The target is Immunity protein 30 from Marininema mesophilum, possibly a single domain of it: MYLEIGWPDFFKRGNEMIDSMDLIKELKDISLLETEDQCIKFEEIFAELYKRDDAKEYLEDLLEVFDDDVEAEEVMWSLLHYIETMPLHLLYKKILFKIEYLLNNAEYWTETIHYRMLNDDEAREVYKILFDDSNDQTKSLVKDLLNKIKNEDAVRFESKVDYVLGE

The starting binder is an antibody Fv with heavy and light chains: VH: EVQLQESGPSLVKPSQTLSLTCSVTGDSVTKHPMSWIRKFPGNKLEYMGYIKRSGGARYHPSLKSRISITRDTSKNQHYLQLSSVTTEDTATYYCANRHHQYWGEGTLVTVSA VL: DIVLTQSPATLSVTPGDSVSLSCRASQSVGNMLHWYQQKSHESPRLLIKYADMLESGIPSRFSGSGSGTDFTLSINSVETEDFGMYFCQQSYWGPRTFGGGTKLEIK

Co-folded model of the target and the binder:
């Protein structure tokens, strides 16, 4: 992914910065990335949010940008790598809070997030702690997801999934 | 587990419309973009198009004038229609999810007089 | 359309050999290049996604490498079940396209 430095500063309106929530709303509006212009705009907004370093405050809304209909998947990978720079406890707490939304709207990206979690020892430990504290509905959704991963590739994932689920 | 199965006629006459059904079990057609791919004699694969989770469709430009991909959420099925077929449309037709993790078994359609 | 050129067209090997299959794109596709196996009378099976990510359930003897225009699928110690067709596919902008395939056959 290439970010162009020196683009016009359309993140200002007169003397005021455009609010980060409005930028995230714009990301959601163009998230299907069906045109080259939408991809350029997505990357420009993303670069601006990256500079502001306030994404932790809007992580729930950033998670809603994932969408299985997205044409330019390389931009979804950039979003995924960005959220993975957040403190793991915050990230997985918000993912678990949004798990039903994510599974309904972005199952492919939700599975990708969980494959990456299972393959990272620290992430797996943090996730297990948060899973154990989750309510019954969240636990049921996560069990279905992780058991799907286990059933598709037991050689790589059975022990990791069983660990997280406490089985 | 997600399972996909194609069904439809195995023989179609030139100039007719080819109509195929993809039946989905184990998940909802509204959760995943679904695509159609065909394999010609000689092992050439062609991506035909897909239907978005939201219900809109995108098509390969070479087929855009003749192709329609739709779905019926109550039956958990999606459909391919290809109009004005010729013998060059003879192929094995597959349905798959957009990321191609799950494929149907494929159905051979022969176009001949 | 982005054209994917696979080589060789046919590769004859003995089980236990290690092999590499090439896919070249007519323009850069970044890492948006995927590999499929298709055996006789079966549907295609996804092996490698995004150039180098092994799909769930695929044996670790399969691996992928490359970016931009040049990509390689490697099979370490070919097994008898690996014989068949191999296709690359790109999912970069525009129409998705497949390569012409490489046939892996027993020597």
């Amino acid at each position: 992914m290439y970010l162009e430095i020196g683009w016009p500063d359309f993140f200002k309106r007169g003397n005021e910065m455009i609010d980060s929530m409005d930028l995230i709303k714009e990301l959601k509006d163009i998230s299907l990335l069906e045109t080259e212009d939408q991809c350029i705009k997505f990357e420009e907004i993303f670069a601006e949010l990256y500079k502001r370093d306030d994404a932790k405050e809007y992580l729930e809304d950033l998670l809603e940008v994932f969408d299985d209909d997205v044409e330019a998947e390389e931009v979804m990978w950039s979003l995924l790598h960005y959220i993975e720079t957040m403190p793991l406890h915050l990230l997985y707490k918000k993912i678990l809070f949004k798990i039903e939304y994510l599974l309904n709207n972005a199952e492919y990206w939700t599975e990708t997030i969980h494959y990456r979690m299972l393959n990272d020892d620290e992430a797996r430990e943090v996730y297990k702690i948060l899973f154990d504290d989750s309510n019954d509905q969240t636990k049921s959704l996560v069990k279905d997801l992780l058991n799907k991963i286990k059933n598709e590739d037991a050689v790589r994932f059975e022990s990791k999934v069983d660990y997280v689920l406490g089985e | 587990e997600v399972q996909l199965q194609e069904s439809g006629p195995s023989l179609v006459k030139p100039s007719q419309t080819l109509s195929l059904t993809c039946s989905v079990t184990g998940d909802s057609v509204t959760k995943h973009p679904m695509s159609w791919i065909r394999k010609f004699p000689g092992n050439k694969l062609e991506y035909m198009g897909y239907i978005k989770r939201s219900g809109g469709a995108r098509y390969h430009p070479s087929l855009k004038s003749r192709i329609s991909i739709t779905r019926d959420t109550s039956k958990n099925q999606h459909y391919l229609q290809l109009s004005s077929v010729t013998t060059e449309d003879t192929a094995t037709y597959y349905c798959a999810n957009r990321h191609h993790q799950y494929w149907g078994e494929g159905t051979l359609v022969t176009v001949s007089a | 359309d982005i054209v994917l050129t696979q080589s060789p067209a046919t590769l004859s090997v003995t089980p236990g050999d290690s092999v590499s299959l090439s896919c070249r794109a007519s323009q850069s596709v970044g890492n948006m290049l995927h590999w499929y196996q298709q055996k006789s009378h079966e549907s295609p099976r996804l092996l490698i996604k995004y150039a180098d990510m092994l799909e769930s359930g695929i044996p670790s003897r399969f691996s992928g490498s490359g970016s931009g225009t040049d990509f390689t699928l490697s099979i370490n110690s070919v097994e008898t079940e690996d014989f068949g067709m191999y296709f690359c596919q790109q999912s970069y902008w525009g129409p998705r396209t497949f390569g012409g395939g490489t046939k892996l056959e027993i020597k």

The site is strongly acidic. It includes the target's E34, the stretch from D67 to E74, and helices bearing W77, E107, Y108 and Y115. Binder residues are marked heavy or light and numbered sequentially along each chain, and the reference is the best design so far. All structures and binding effects are computed rather than measured, and may be mistaken.

## Step 1: heavy CDR-H2

Heavy K52D should come out far behind the reference. The lysine forms a salt bridge with the target's E34 and rests against D69. The variant cannot be placed reliably, but an aspartate would plausibly be repelled by both acids.

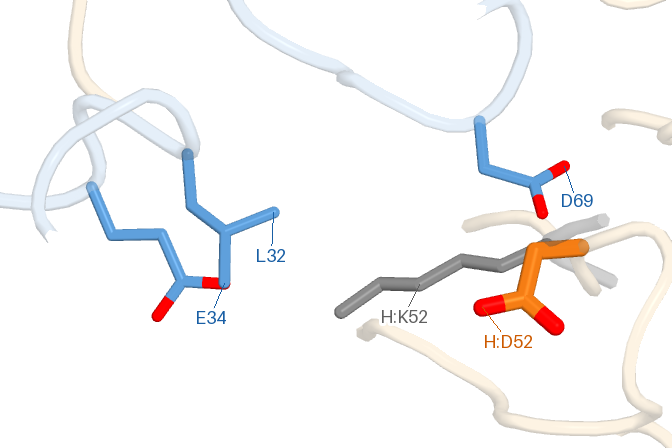
Heavy K52D near the target's L32, E34 and D69, with the old side chain gray, the new one orange and target residues blue. Each close-up shows one of several predicted models, with close polar atoms joined by dashes; the discussion ignores those that don't recur across predictions.

## Step 2: CDR-H3 and CDR-L1

For heavy H99N, Q101P and Y102L with light M32F, the predicted result is a large loss. The original heavy residues hydrogen-bond to the target's E73, K148 and E152 and lie against Y108, while light M32 meets E74. No dependable model of the complex emerges, so the cause is unresolved.

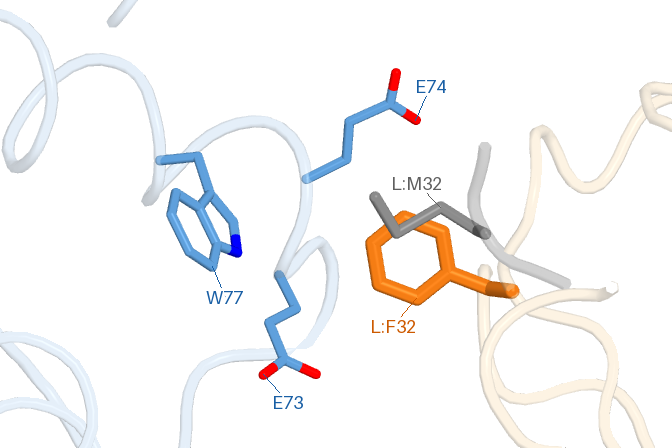
Light M32F near the target's E73, E74 and W77.

## Step 3: light CDR-L2

Light S56T is predicted to strengthen binding. Threonine gives up serine's hydrogen bond to the target's Y115 but keeps touching that ring and also reaches E152 and D153. Its extra methyl group may improve the fit, and the edit is carried forward.

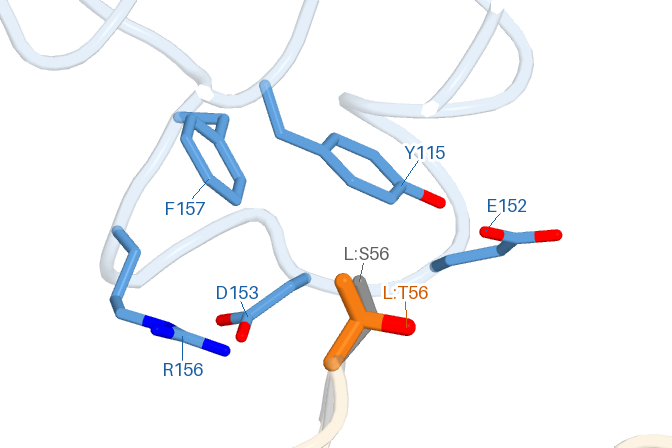
Light S56T near the target's Y115, E152, D153 and R156.

## Step 4: CDR-H2, CDR-H3 and CDR-L3

With heavy Y50K, S54T and Y102F and light Y92R, computed affinity falls sharply. In the reference, the heavy residues hydrogen-bond to the target's E71, D69 and E152, respectively, and light Y92 only grazes the surface. The new binding mode is uncertain, but added positive charge evidently does not guarantee a predicted gain.

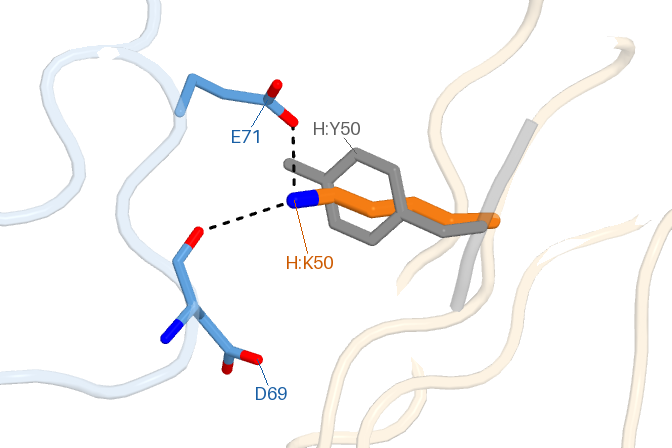
Heavy Y50K near the target's D69 and E71.

## Step 5: CDR-H1 and CDR-L2

If the binder acquires heavy H32F and light Y50F, the complex is expected to be much less stable. Heavy H32 brushes the target's E107, whereas F32 makes no lasting contact. Light F50 still lies against E73, W77 and Y108 but lacks the hydroxyl that bonded to E73 and Y108. That loss is a plausible cause, though it is not isolated.

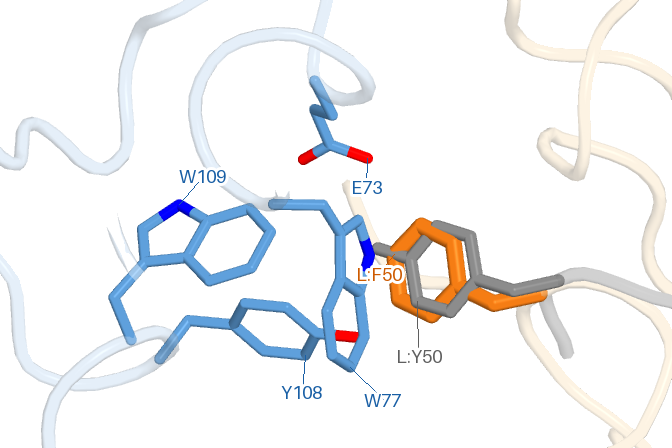
Light Y50F near the target's E73, W77 and Y108.

## Step 6: CDR-H1, CDR-H2 and CDR-L3

Heavy K31R, K52R and R53H with light Y92K should fall far behind the reference. The original heavy residues form salt bridges with the target's E107, E34 and D67, respectively, and R53 also bonds to N105. A shorter, mostly neutral histidine may be unable to replace R53, but the complex is too uncertain to show this.

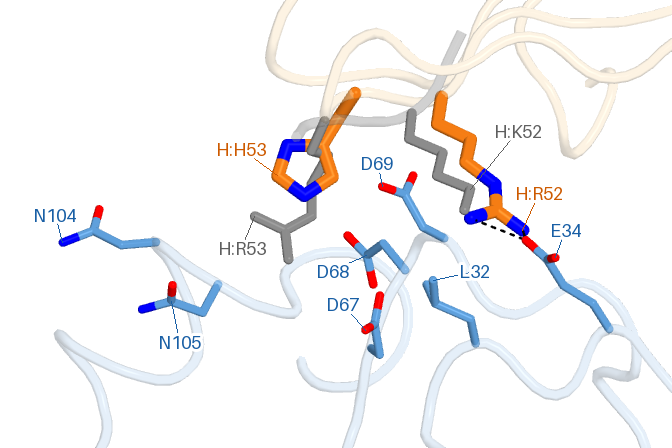
Heavy R53H and K52R near the target's E34, D67, D69 and N105.

## Step 7: CDR-H2, CDR-L2 and CDR-L3

The prediction for heavy S54Y with light L54Y, S91F and Y92G is a large loss. Heavy S54 and light L54 bond through their backbones to the target's D69 and R156, while light S91 and Y92 make only glancing contact. The new rings might crowd the interface, although no trustworthy structure is available to confirm it.

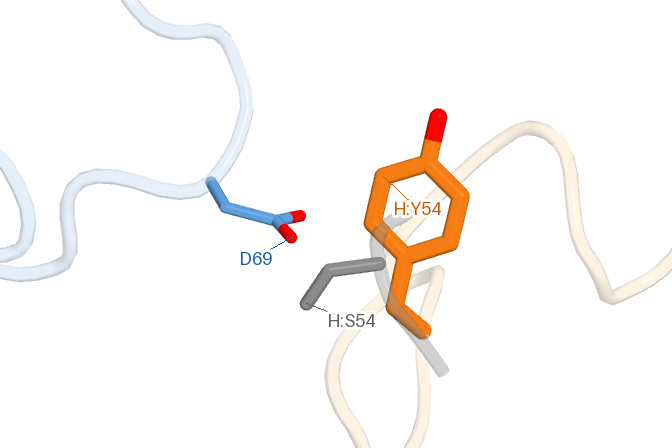
Heavy S54Y near the target's D69.

## Step 8: CDR-H2 and CDR-H3

Heavy S54R and H99F together strengthen predicted binding. R54 keeps the backbone bond to the target's D69 and adds salt bridges to D67 and D69. F99 trades a hydrogen bond to E73 for broader contact across D68, E73 and Y108, while heavy Y102 loses its bond to E152. Charge pairing and packing could both contribute, and both edits are kept.

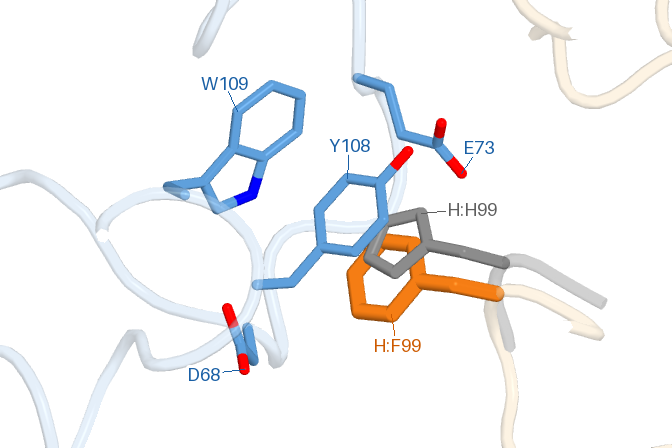
Heavy H99F near the target's D68, E73 and Y108.

## Step 9: CDR-H2 and CDR-L3

With heavy R54H and light W93Q, modelled affinity drops steeply. Histidine loses the salt bridges to the target's D67 and D69. Glutamine only skims A72, where tryptophan covered E34 to E36, C39 and A72. Either loss could explain the result, and new contacts elsewhere do not compensate.

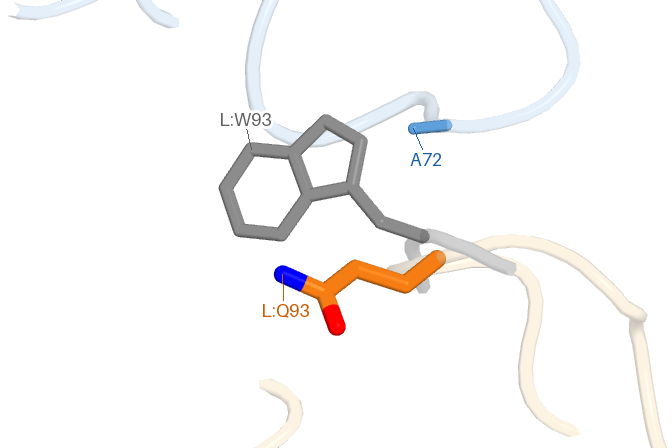
Light W93Q near the target's A72, with the old binder laid onto the new pose.

## Step 10: CDR-H3 and CDR-L1

Given heavy R98K and light N31F, the complex is expected to be more stable. Arginine bonds to the target's backbone at D68, V70 and E71, and lysine does so at D68, D69 and V70. Light F31 settles against E74 and W77, where asparagine had no regular contact, and light R96 gains a salt bridge to E71. Covering W77 may help, though the edits are not separated. Both enter the reference.

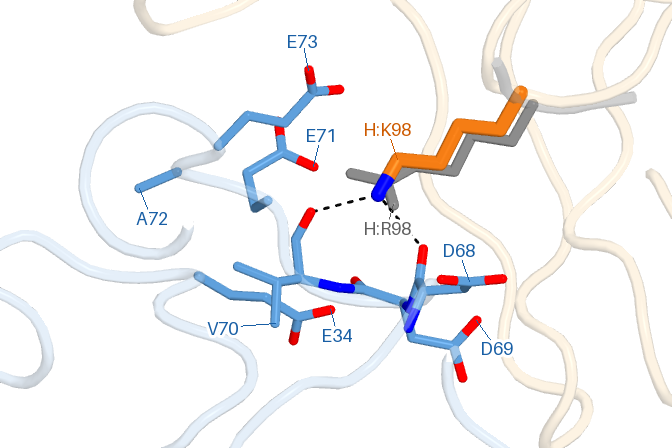
Heavy R98K near the target's loop from D68 to E71.

## Step 11: heavy CDR-H2

Heavy R58Q should come out about level with the reference. Salt bridges to the target's E34 and E71 give way to a hydrogen bond with E34, suggesting that this charge is dispensable on its own. The reference keeps R58.

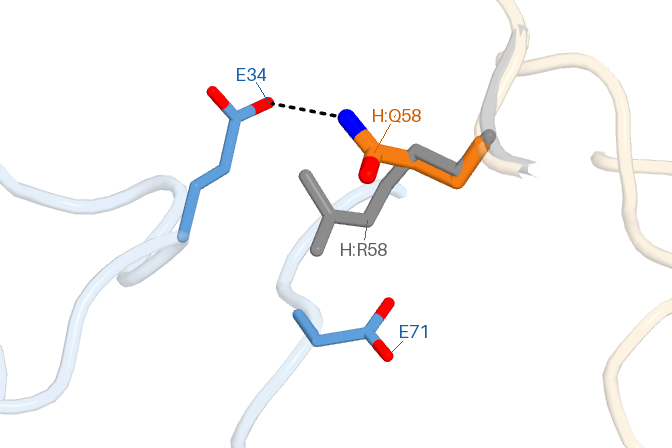
Heavy R58Q near the target's E34 and E71.

## Step 12: light CDR-L3

The prediction for light Y92L is essentially no change. Leucine sits more closely against the target's E74 than tyrosine does, but light W93 loses C39 and A72, and heavy R58 fits less closely against E71. These shifts may cancel, and Y92 stays.

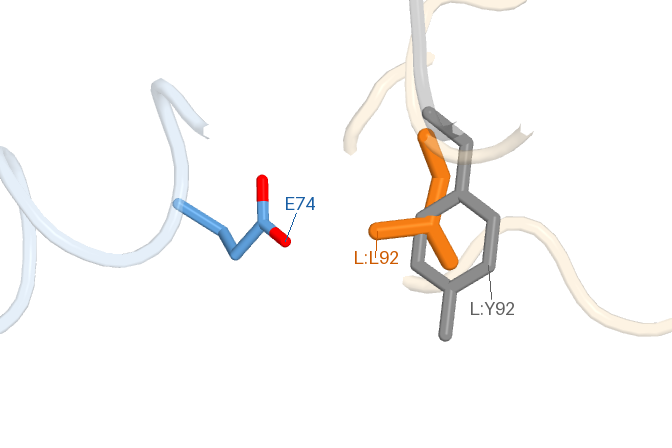
Light Y92L near the target's E74.

## Step 13: CDR-H1, CDR-H3 and CDR-L2

Heavy P33A and F99H with light Y50Q and L54I weaken predicted binding. Heavy A33 and H99 both lose contact with the target's D68, although H99 regains a hydrogen bond to E73. Light Q50 bonds to Y108 but no longer to E73, and I54 keeps the backbone bond to R156. Heavy R53 also loses its salt bridge to D67. A looser hold on the acidic stretch may be responsible.

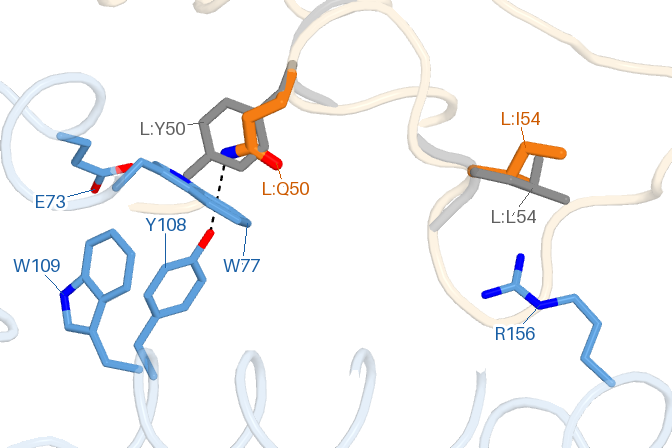
Light Y50Q and L54I near the target's E73, W77, Y108 and R156.

## Step 14: CDR-H2 and CDR-L3

With heavy K52H, R53G and R58N and light G94D, computed affinity decreases. The heavy edits remove salt bridges to the target's E34, D67 and E71, along with the contacts to N105. Light D94 puts a negative charge beside E71, which glycine merely grazed. Poorer charge complementarity is the likely explanation.

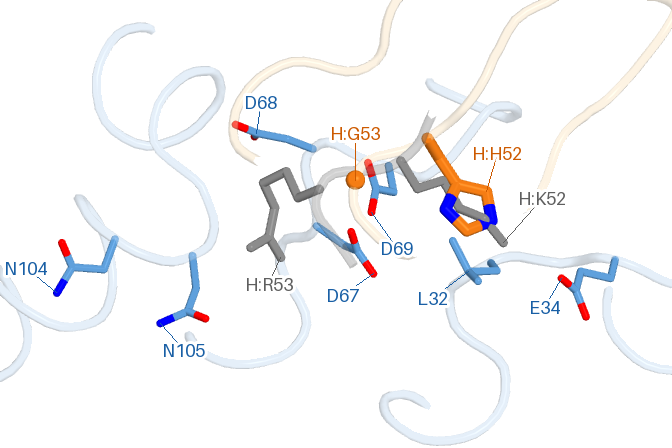
Heavy R53G and K52H near the target's E34, D67, D69 and N105.

## Step 15: CDR-H3 and CDR-L3

With heavy Y102I and light R96Q, the complex is expected to be about as stable as before. A hydrogen bond to the target's K148 and salt bridges to E71 and E73 disappear, and neither new residue holds a contact. Heavy K98 now pairs with E73, perhaps compensating. Neither edit is kept.

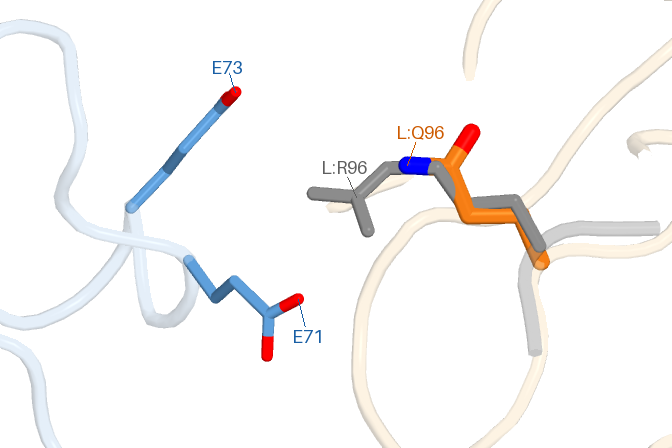
Light R96Q near the target's E71 and E73.

## Step 16: CDR-H1, CDR-L2 and CDR-L3

Heavy H32K with light T56S, W93M and P95Q should come out ahead of the reference. Heavy K32 takes over the salt bridge to the target's E107 from heavy K31, despite lying near the positive K148. Light M93 gives up A72, retains C39 and adds a backbone bond to E74. Light S56 loosens its contact around Y115, and position 95 stays clear of the target. No single edit can be credited, and all are kept.

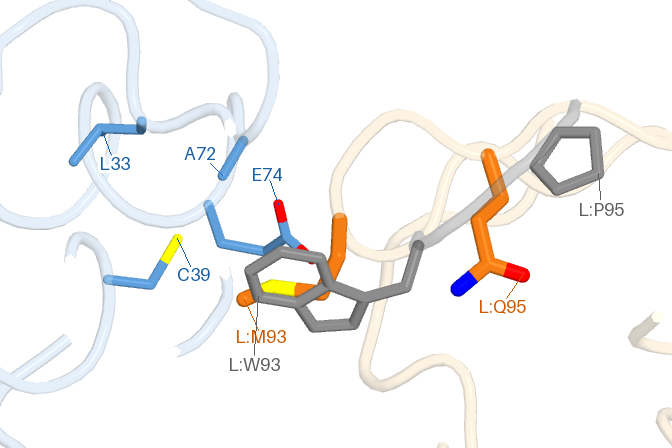
Light W93M and P95Q near the target's C39, A72 and E74.

## The resulting design

The best design is that of step 16: VH: EVQLQESGPSLVKPSQTLSLTCSVTGDSVTKKPMSWIRKFPGNKLEYMGYIKRRGGARYHPSLKSRISITRDTSKNQHYLQLSSVTTEDTATYYCANKFHQYWGEGTLVTVSA VL: DIVLTQSPATLSVTPGDSVSLSCRASQSVGFMLHWYQQKSHESPRLLIKYADMLESGIPSRFSGSGSGTDFTLSINSVETEDFGMYFCQQSYMGQRTFGGGTKLEIK

It carries heavy H32K, S54R, R98K and H99F and light N31F, W93M and P95Q, with light 56 back to serine. It is predicted to bind far better than the starting antibody, and its interface is modelled with confidence.

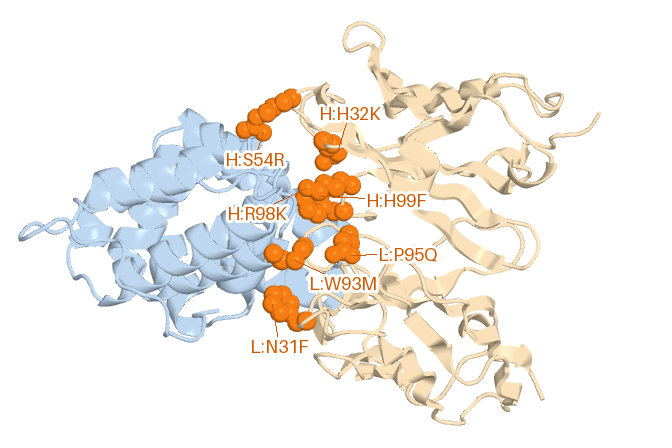
The final complex, with the target pale blue, the binder pale orange and side chains that differ from the start shown as orange spheres.

## What the target asks of a binder

The predictions favor long, positive side chains facing the target's acids: heavy K52 at E34, heavy R53 and R54 at D67 and D69, and a lysine at heavy 31 or 32 for E107. Heavy K98 suits the backbone of the same D68 to V70 loop. The charges at heavy 58 and light 96 appear more negotiable.

Around the target's W77 and Y108, the favored residues are aromatic: phenylalanine at light 31 and heavy 99, and tyrosine at light 50, whose hydroxyl reaches E73 and Y108. A large hydrophobic residue at light 93 covers C39.

The predictions argue against acids near E34, D69 or E71, against removing several CDR-H2 charges together, and against adding positive charge regardless of fit. Only the reversal at heavy 52 is an isolated loss, so the other cautions remain inferences from combined edits.